Q: The target is the tellurite resistance protein TerB from Asanoa: MTDKTMRYSDQERDTLRNAAMGAMMLVSKSDPGIMGTIKEMFAGSKALKSASPDMQEIFKGSGGMPKMPKGSSADMESGVMSMLQQSQQILSKNPQDLQNFRNTIMSACDQVAKAQGGVSDNEMSMINKIRSSLGA

The starting design is an 88-residue minibinder: SNDDVSGWSPEELREYVEFLREQLAELRAGYRKLLREHPEPSPETADDREGYRASIAHVRRVMKQVIVYLRRRGGFDDLVERLERALQ

Where do they meet?

A: Two binder helices and a loop cover a hydrophobic patch formed by target Ile38, Met41, Phe42 and Met65, with lysines around it. All structures and binding effects described here are predictions from a model, not laboratory measurements.

Q: The first step is E22D, at a binder glutamate that forms a salt bridge with target Lys49. True or false: it would cost some binding.

A: False; predicted binding is retained. The shorter aspartate loses the bridge, which suggests that this pairing contributes little. The starting design remains the incumbent, the best so far.

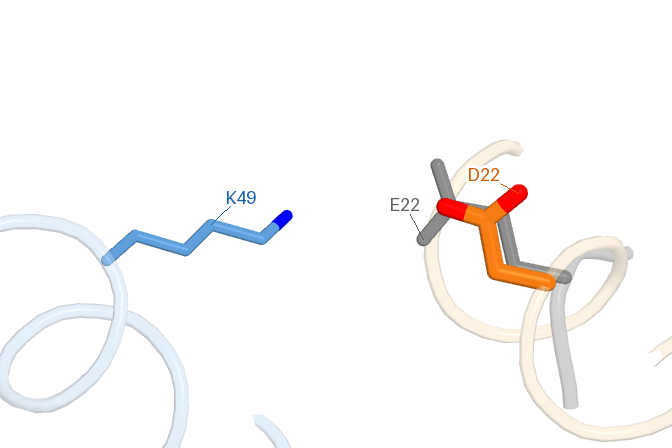
E22D beside target Lys49, with the old side chain gray, the new one orange and target residues blue. Each close-up shows one of several predicted models, with close polar atoms joined by dashes; only those that persist from model to model count as bonds in the text.

Q: Binder Tyr16 rests against target Ile38, Lys39 and Phe42, binder Asp48 pairs with target Lys67, and binder Arg61 has no stable contact. Does a Y16P, D48H, R61M variant retain, exceed or fall short of the incumbent's binding?

A: It is predicted to fall far short, with no reliable placement on the target. Proline removes an aromatic ring and could disrupt the first helix, though the other mutations may share the blame.

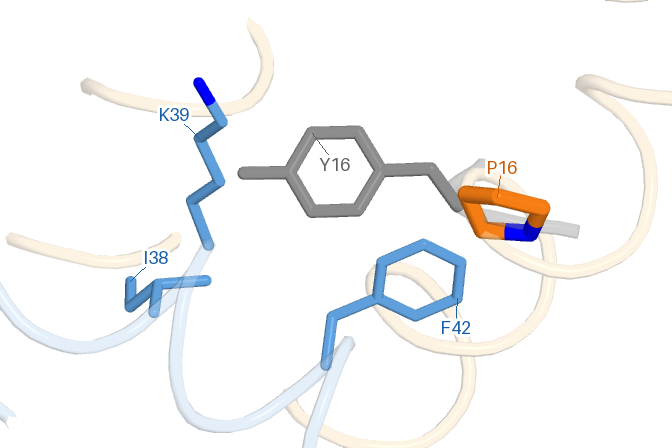
Y16P overlaid on the earlier pose, with target Ile38, Lys39 and Phe42.

Q: Binder Tyr52 lies against target Met65 and hydrogen-bonds to its backbone. Gain, loss or no change from Y52F?

A: No real change is predicted, so tyrosine stays. Phenylalanine meets target Gly64 and Met65, and binder Ser55 settles against that methionine too. The hydroxyl appears dispensable.

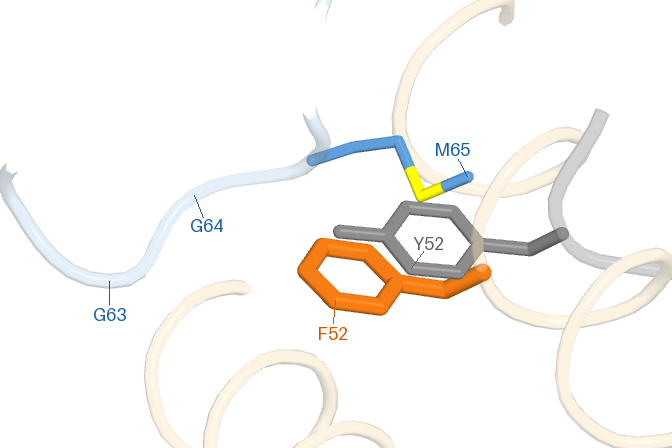
Y52F with target Gly63, Gly64 and Met65.

Q: Binder Trp8 touches target Lys39 and Phe42, while binder Ala29 and Glu40 have no lasting contacts. Do W8M, A29S and E40P together reduce affinity?

A: No, computed affinity stays about level, and the incumbent stands. Methionine reaches the same two target residues, so that packing apparently needs no ring.

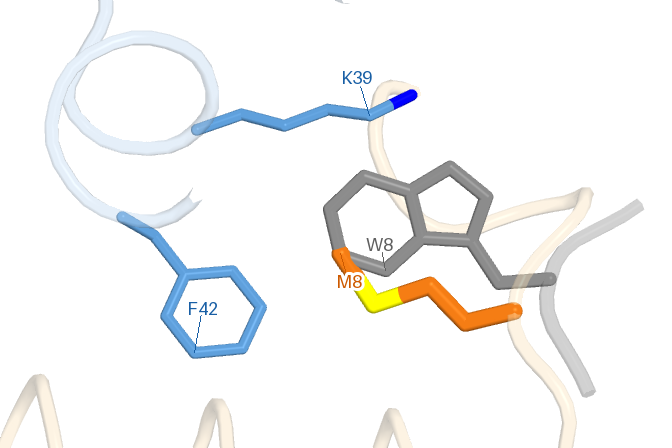
W8M with target Lys39 and Phe42.

Q: Binder Ser55 grazes target Met65, binder Val59 grazes target Ile38, and binder Arg61 has no steady partner. How would S55N, V59I and R61Y change the interaction?

A: They likely wouldn't, by the prediction, and are not kept. The larger Ile59 packs against target Met35 and Ile38, while Asn55 makes only glancing contacts. The added packing brings no evident benefit.

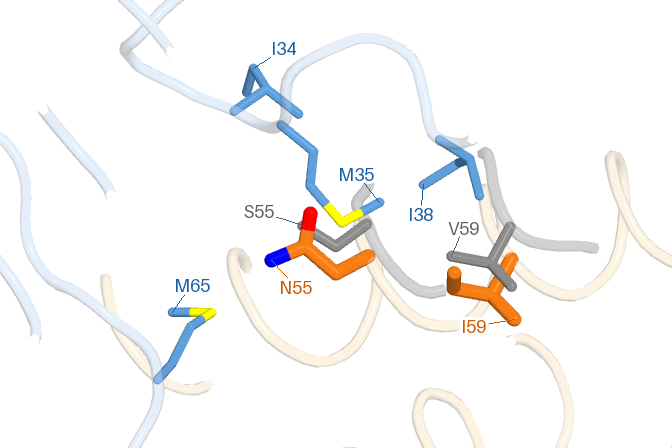
V59I and S55N with target Ile34, Met35, Ile38 and Met65.

Q: Binder Asp4 makes a backbone hydrogen bond to target Lys39, binder Gly51 brushes target Met65, and binder His58 leans on target Ile38. What do D4W, G51I and H58N do to affinity?

A: They lower it in the model. Trp4 and Ile51 pack against target Lys39 and Met65 respectively, but Asn58 hardly reaches target Ile38, and binder Trp8 and Tyr16 lose target Lys39. Those losses may outweigh the additions.

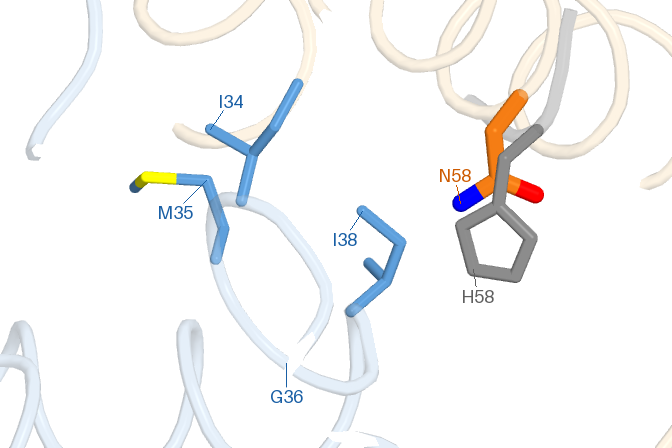
H58N with target Ile34, Met35, Gly36 and Ile38.

Q: True or false: W8E, replacing the binder loop tryptophan that touches target Lys39 and Phe42, would cost binding.

A: False; it gains predicted binding and becomes the incumbent. Glu8 packs against target Met35 and Lys39 and forms a salt bridge with the lysine. The pose shifts, bringing binder Leu27 onto target Met65 and binder Val62 and Gln65 onto target Ile34. The hydrogen bonds of binder Asp4 and Tyr52 go, as does a bridge from binder Glu15 to target Lys46. Both the charge match and the new seating plausibly help.

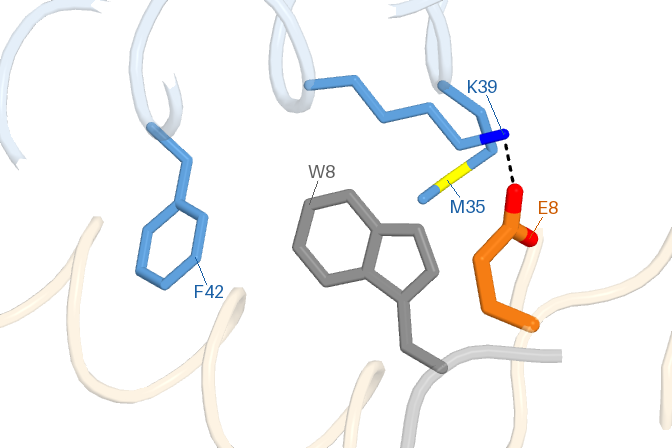
W8E with target Met35, Lys39 and Phe42.

Q: Binder Val62 now sits against target Ile34 and Ile38, binder Gly51 skims target Met65, and binder His58 has no stable contact. Does a G51F, H58Y, V62F variant retain, exceed or fall short of the incumbent's binding?

A: It falls far short in the prediction, which finds no convincing arrangement of the pair. Three bulkier side chains on the second helix may crowd the interface.

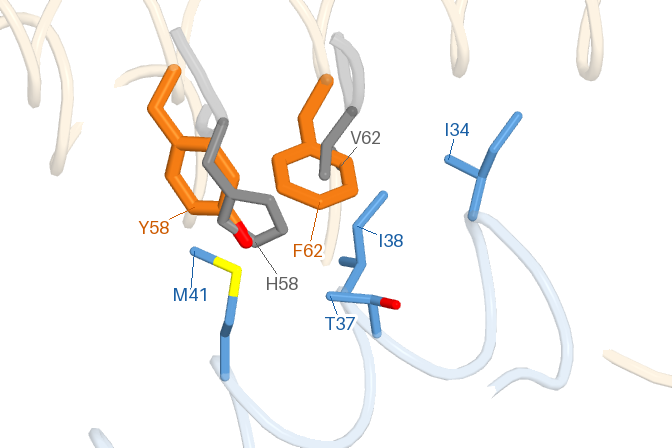
V62F and H58Y with target Ile34, Thr37, Ile38 and Met41.

Q: Binder Glu8 bridges to target Lys39 and, like binder Tyr69, touches target Met35. Binder Phe19 covers target Met41, Phe42 and Ser45. Gain, loss or no change from E8I, F19H and Y69K?

A: A large predicted loss, leaving no trustworthy pose. A salt bridge and two aromatic contacts are altered at once, so this step cannot separate their effects.

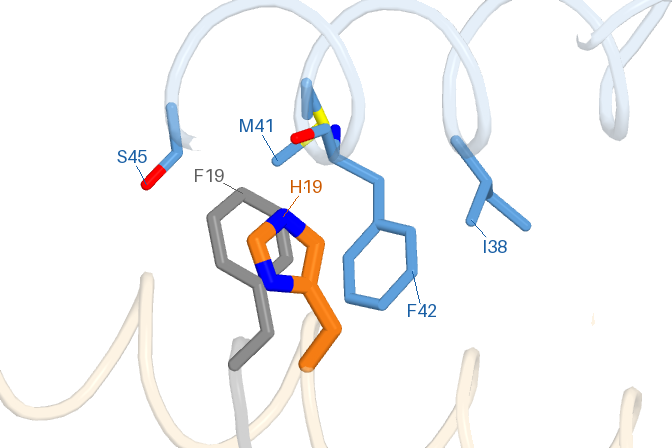
F19H with target Ile38, Met41, Phe42 and Ser45.

Q: Does Y69A alone, removing the binder ring that lies on target Met35, reduce affinity?

A: Yes, modelled affinity drops sharply. Alanine makes no lasting contact, and the binder shifts. Its Phe19 and His58 gain target Ile38 and its Asp47 pairs with target Lys70, but its Glu8 stops packing against target Met35 and Lys39, and its Val62 leaves target Ile34. The tyrosine probably anchors the incumbent's pose.

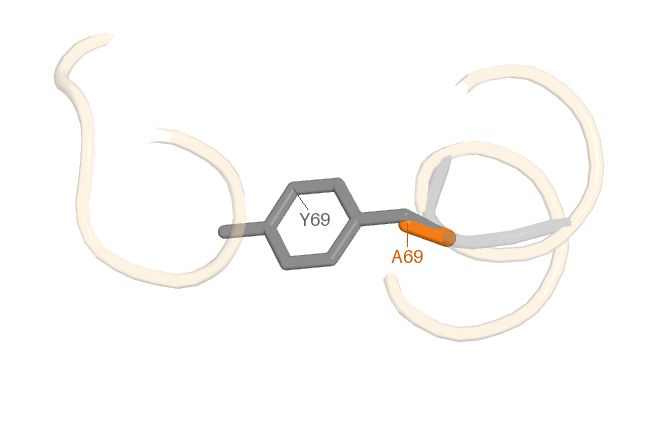
Y69A with the old binder overlaid on the new pose and no target residue near enough to draw.

Q: Binder Ser55 still brushes target Met65, while binder His58 and Val59 lack steady contacts. How would S55N, H58F and V59I change the interaction?

A: They are expected to strengthen it, and all three join Glu8 in the incumbent. Asn55 packs against target Met65, Phe58 lightly touches target Thr37 and Met41, and Ile59 grazes that same Met41. Binder Val66 loses its packing on target Ile34. The set may fill the interface edge better. S55N and V59I brought no gain earlier, but with a different companion and before W8E, so Phe58 cannot take sole credit.

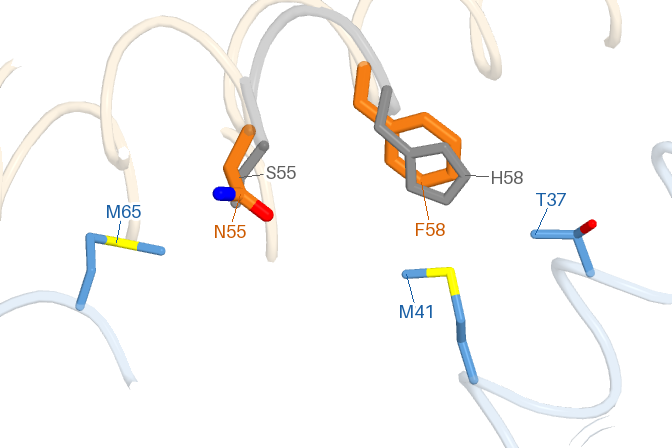
S55N and H58F with target Thr37, Met41 and Met65.

Q: What does E8I alone do to affinity, given binder Glu8's packing on target Met35 and bridge to target Lys39?

A: It lowers predicted affinity greatly, and no dependable pose emerges. Isoleucine cannot pair with lysine. Uncharged tryptophan and methionine both pack here in the starting pose, so the shifted pose may rely on the bridge, or the branched side chain may fit poorly.

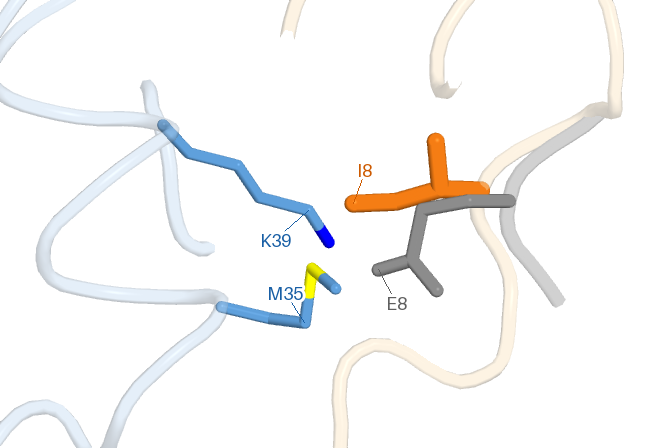
E8I overlaid on the earlier pose, with target Met35 and Lys39.

Q: Binder Gly51, Ile59 and Val66 have only light contacts: the first with target Met65, the second with target Met41, the third with target Ile34 and Ile38. True or false: G51R, I59V and V66A would cost binding.

A: True, much predicted binding is lost. Arg51 skims target Ser62 and Gly63 as the pose moves. Binder Phe58 gains packing, but binder Leu27, Asp48 and Tyr52 lose target Met65, Lys67 and Gly64 respectively. The long arginine may push the binder off this target loop, though its effect is not isolated.

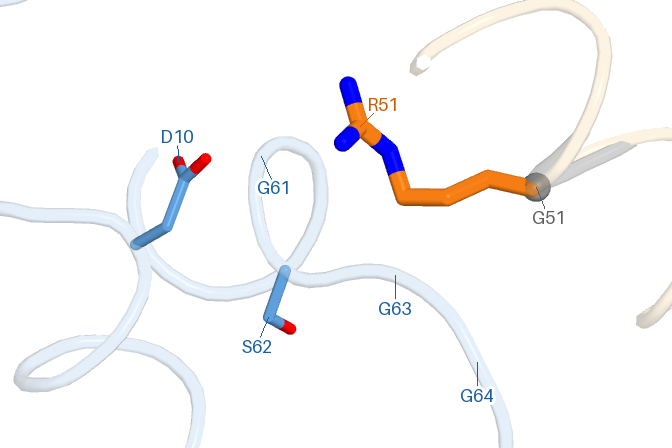
G51R with the old binder overlaid on the new pose, beside target Asp10 and Gly61 through Gly64.

Q: Binder Glu8 and Asp48 pair with target Lys39 and Lys67 respectively, and binder Gly51 just reaches target Met65. Does an E8D, D48Y, G51M variant retain, exceed or fall short of the incumbent's binding?

A: Its computed binding falls far short. Asp8 keeps the bridge but not the packing, and binder Leu13 loses target Met35. Tyr48 gives up target Lys67, which pairs with binder Asp47 instead, while Met51 lies against target Met65 and Lys67. Bridging both lysines is apparently not enough.

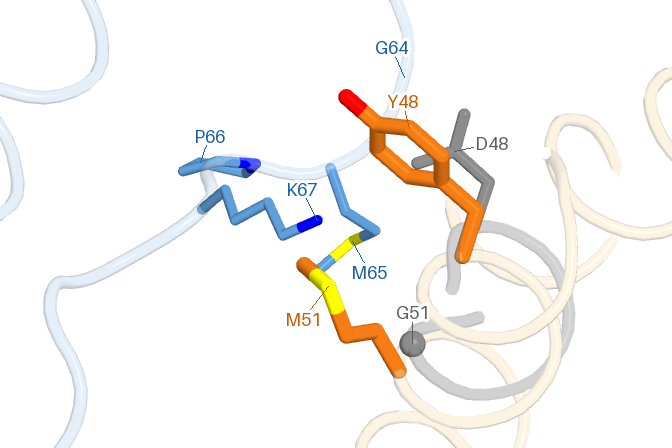
D48Y and G51M with target Gly64, Met65, Pro66 and Lys67.

Q: Gain, loss or no change from V62F alone, where the binder valine nestles against target Ile34 and Ile38?

A: A large loss is predicted. Phenylalanine keeps both contacts and adds target Thr37, so the contacts don't explain it. The ring may be too bulky to fit comfortably.

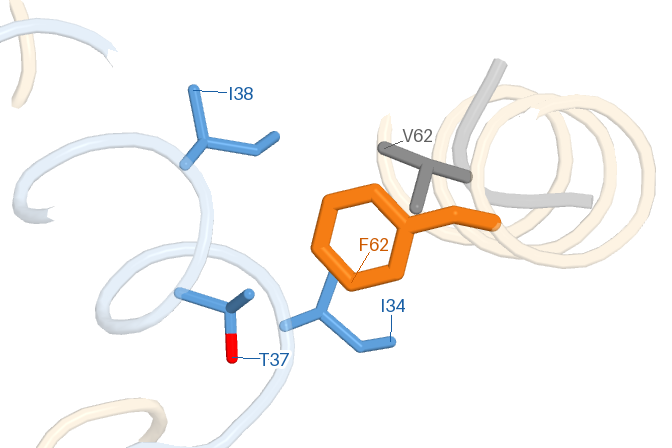
V62F with target Ile34, Thr37 and Ile38.

Q: Binder Phe19 covers target Met41, Phe42 and Ser45, and binder Val62 presses on target Ile34 and Ile38, which binder Val66 only brushes. Do F19L, V62R and V66L reduce affinity?

A: Yes, steeply, according to the model. Leu66 packs against target Ile38, but Leu19 loses target Ser45, Arg62 trades both isoleucines for target Thr37, and binder Leu13 leaves target Met35. A long, charged side chain probably suits this hydrophobic spot poorly, though any of the three mutations could contribute.

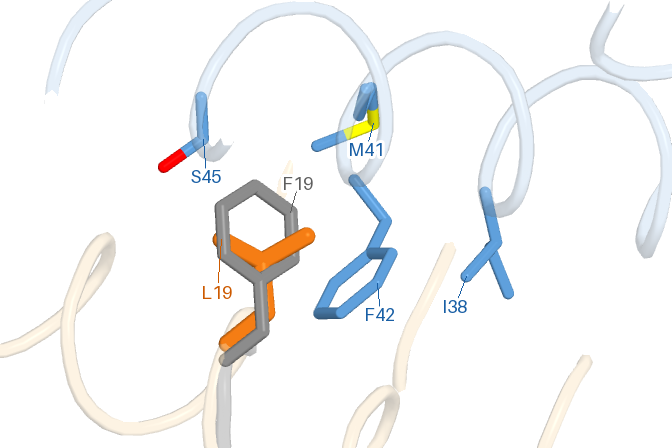
F19L with target Ile38, Met41, Phe42 and Ser45.

Q: Which design comes out best overall?

A: The one carrying W8E, S55N, H58F and V59I, predicted to bind far better than the start: SNDDVSGESPEELREYVEFLREQLAELRAGYRKLLREHPEPSPETADDREGYRANIAFIRRVMKQVIVYLRRRGGFDDLVERLERALQ

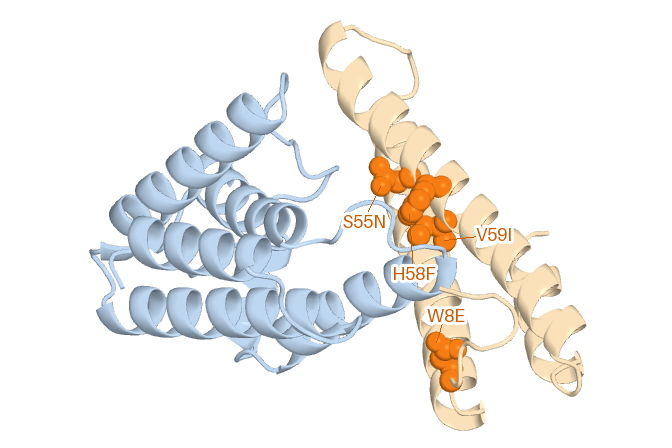
The final complex, with the target pale blue, the binder pale orange and side chains that differ from the start as orange spheres.

Q: What does this target want from a binder?

A: The predictions favor a glutamate at binder position 8 that both packs and pairs with target Lys39, a compact hydrophobic residue at 62 against target Ile34 and Ile38, and a tyrosine at 69 on target Met35. Single mutations support each of these.

Binder Asn55, Phe58 and Ile59 are favored as a set. Aromatic Tyr16 and Phe19 around target Phe42 look worth keeping, as do binder Asp48 and the tiny Gly51 facing the target loop, though that evidence comes only from combined mutations. Binder Glu22's bridge and Tyr52's hydroxyl seem optional, at least in the starting pose.

The predictions disfavor isoleucine at 8, a bulky ring at 62 and alanine at 69, and less certainly proline at 16, arginine at 62 and large side chains at 51.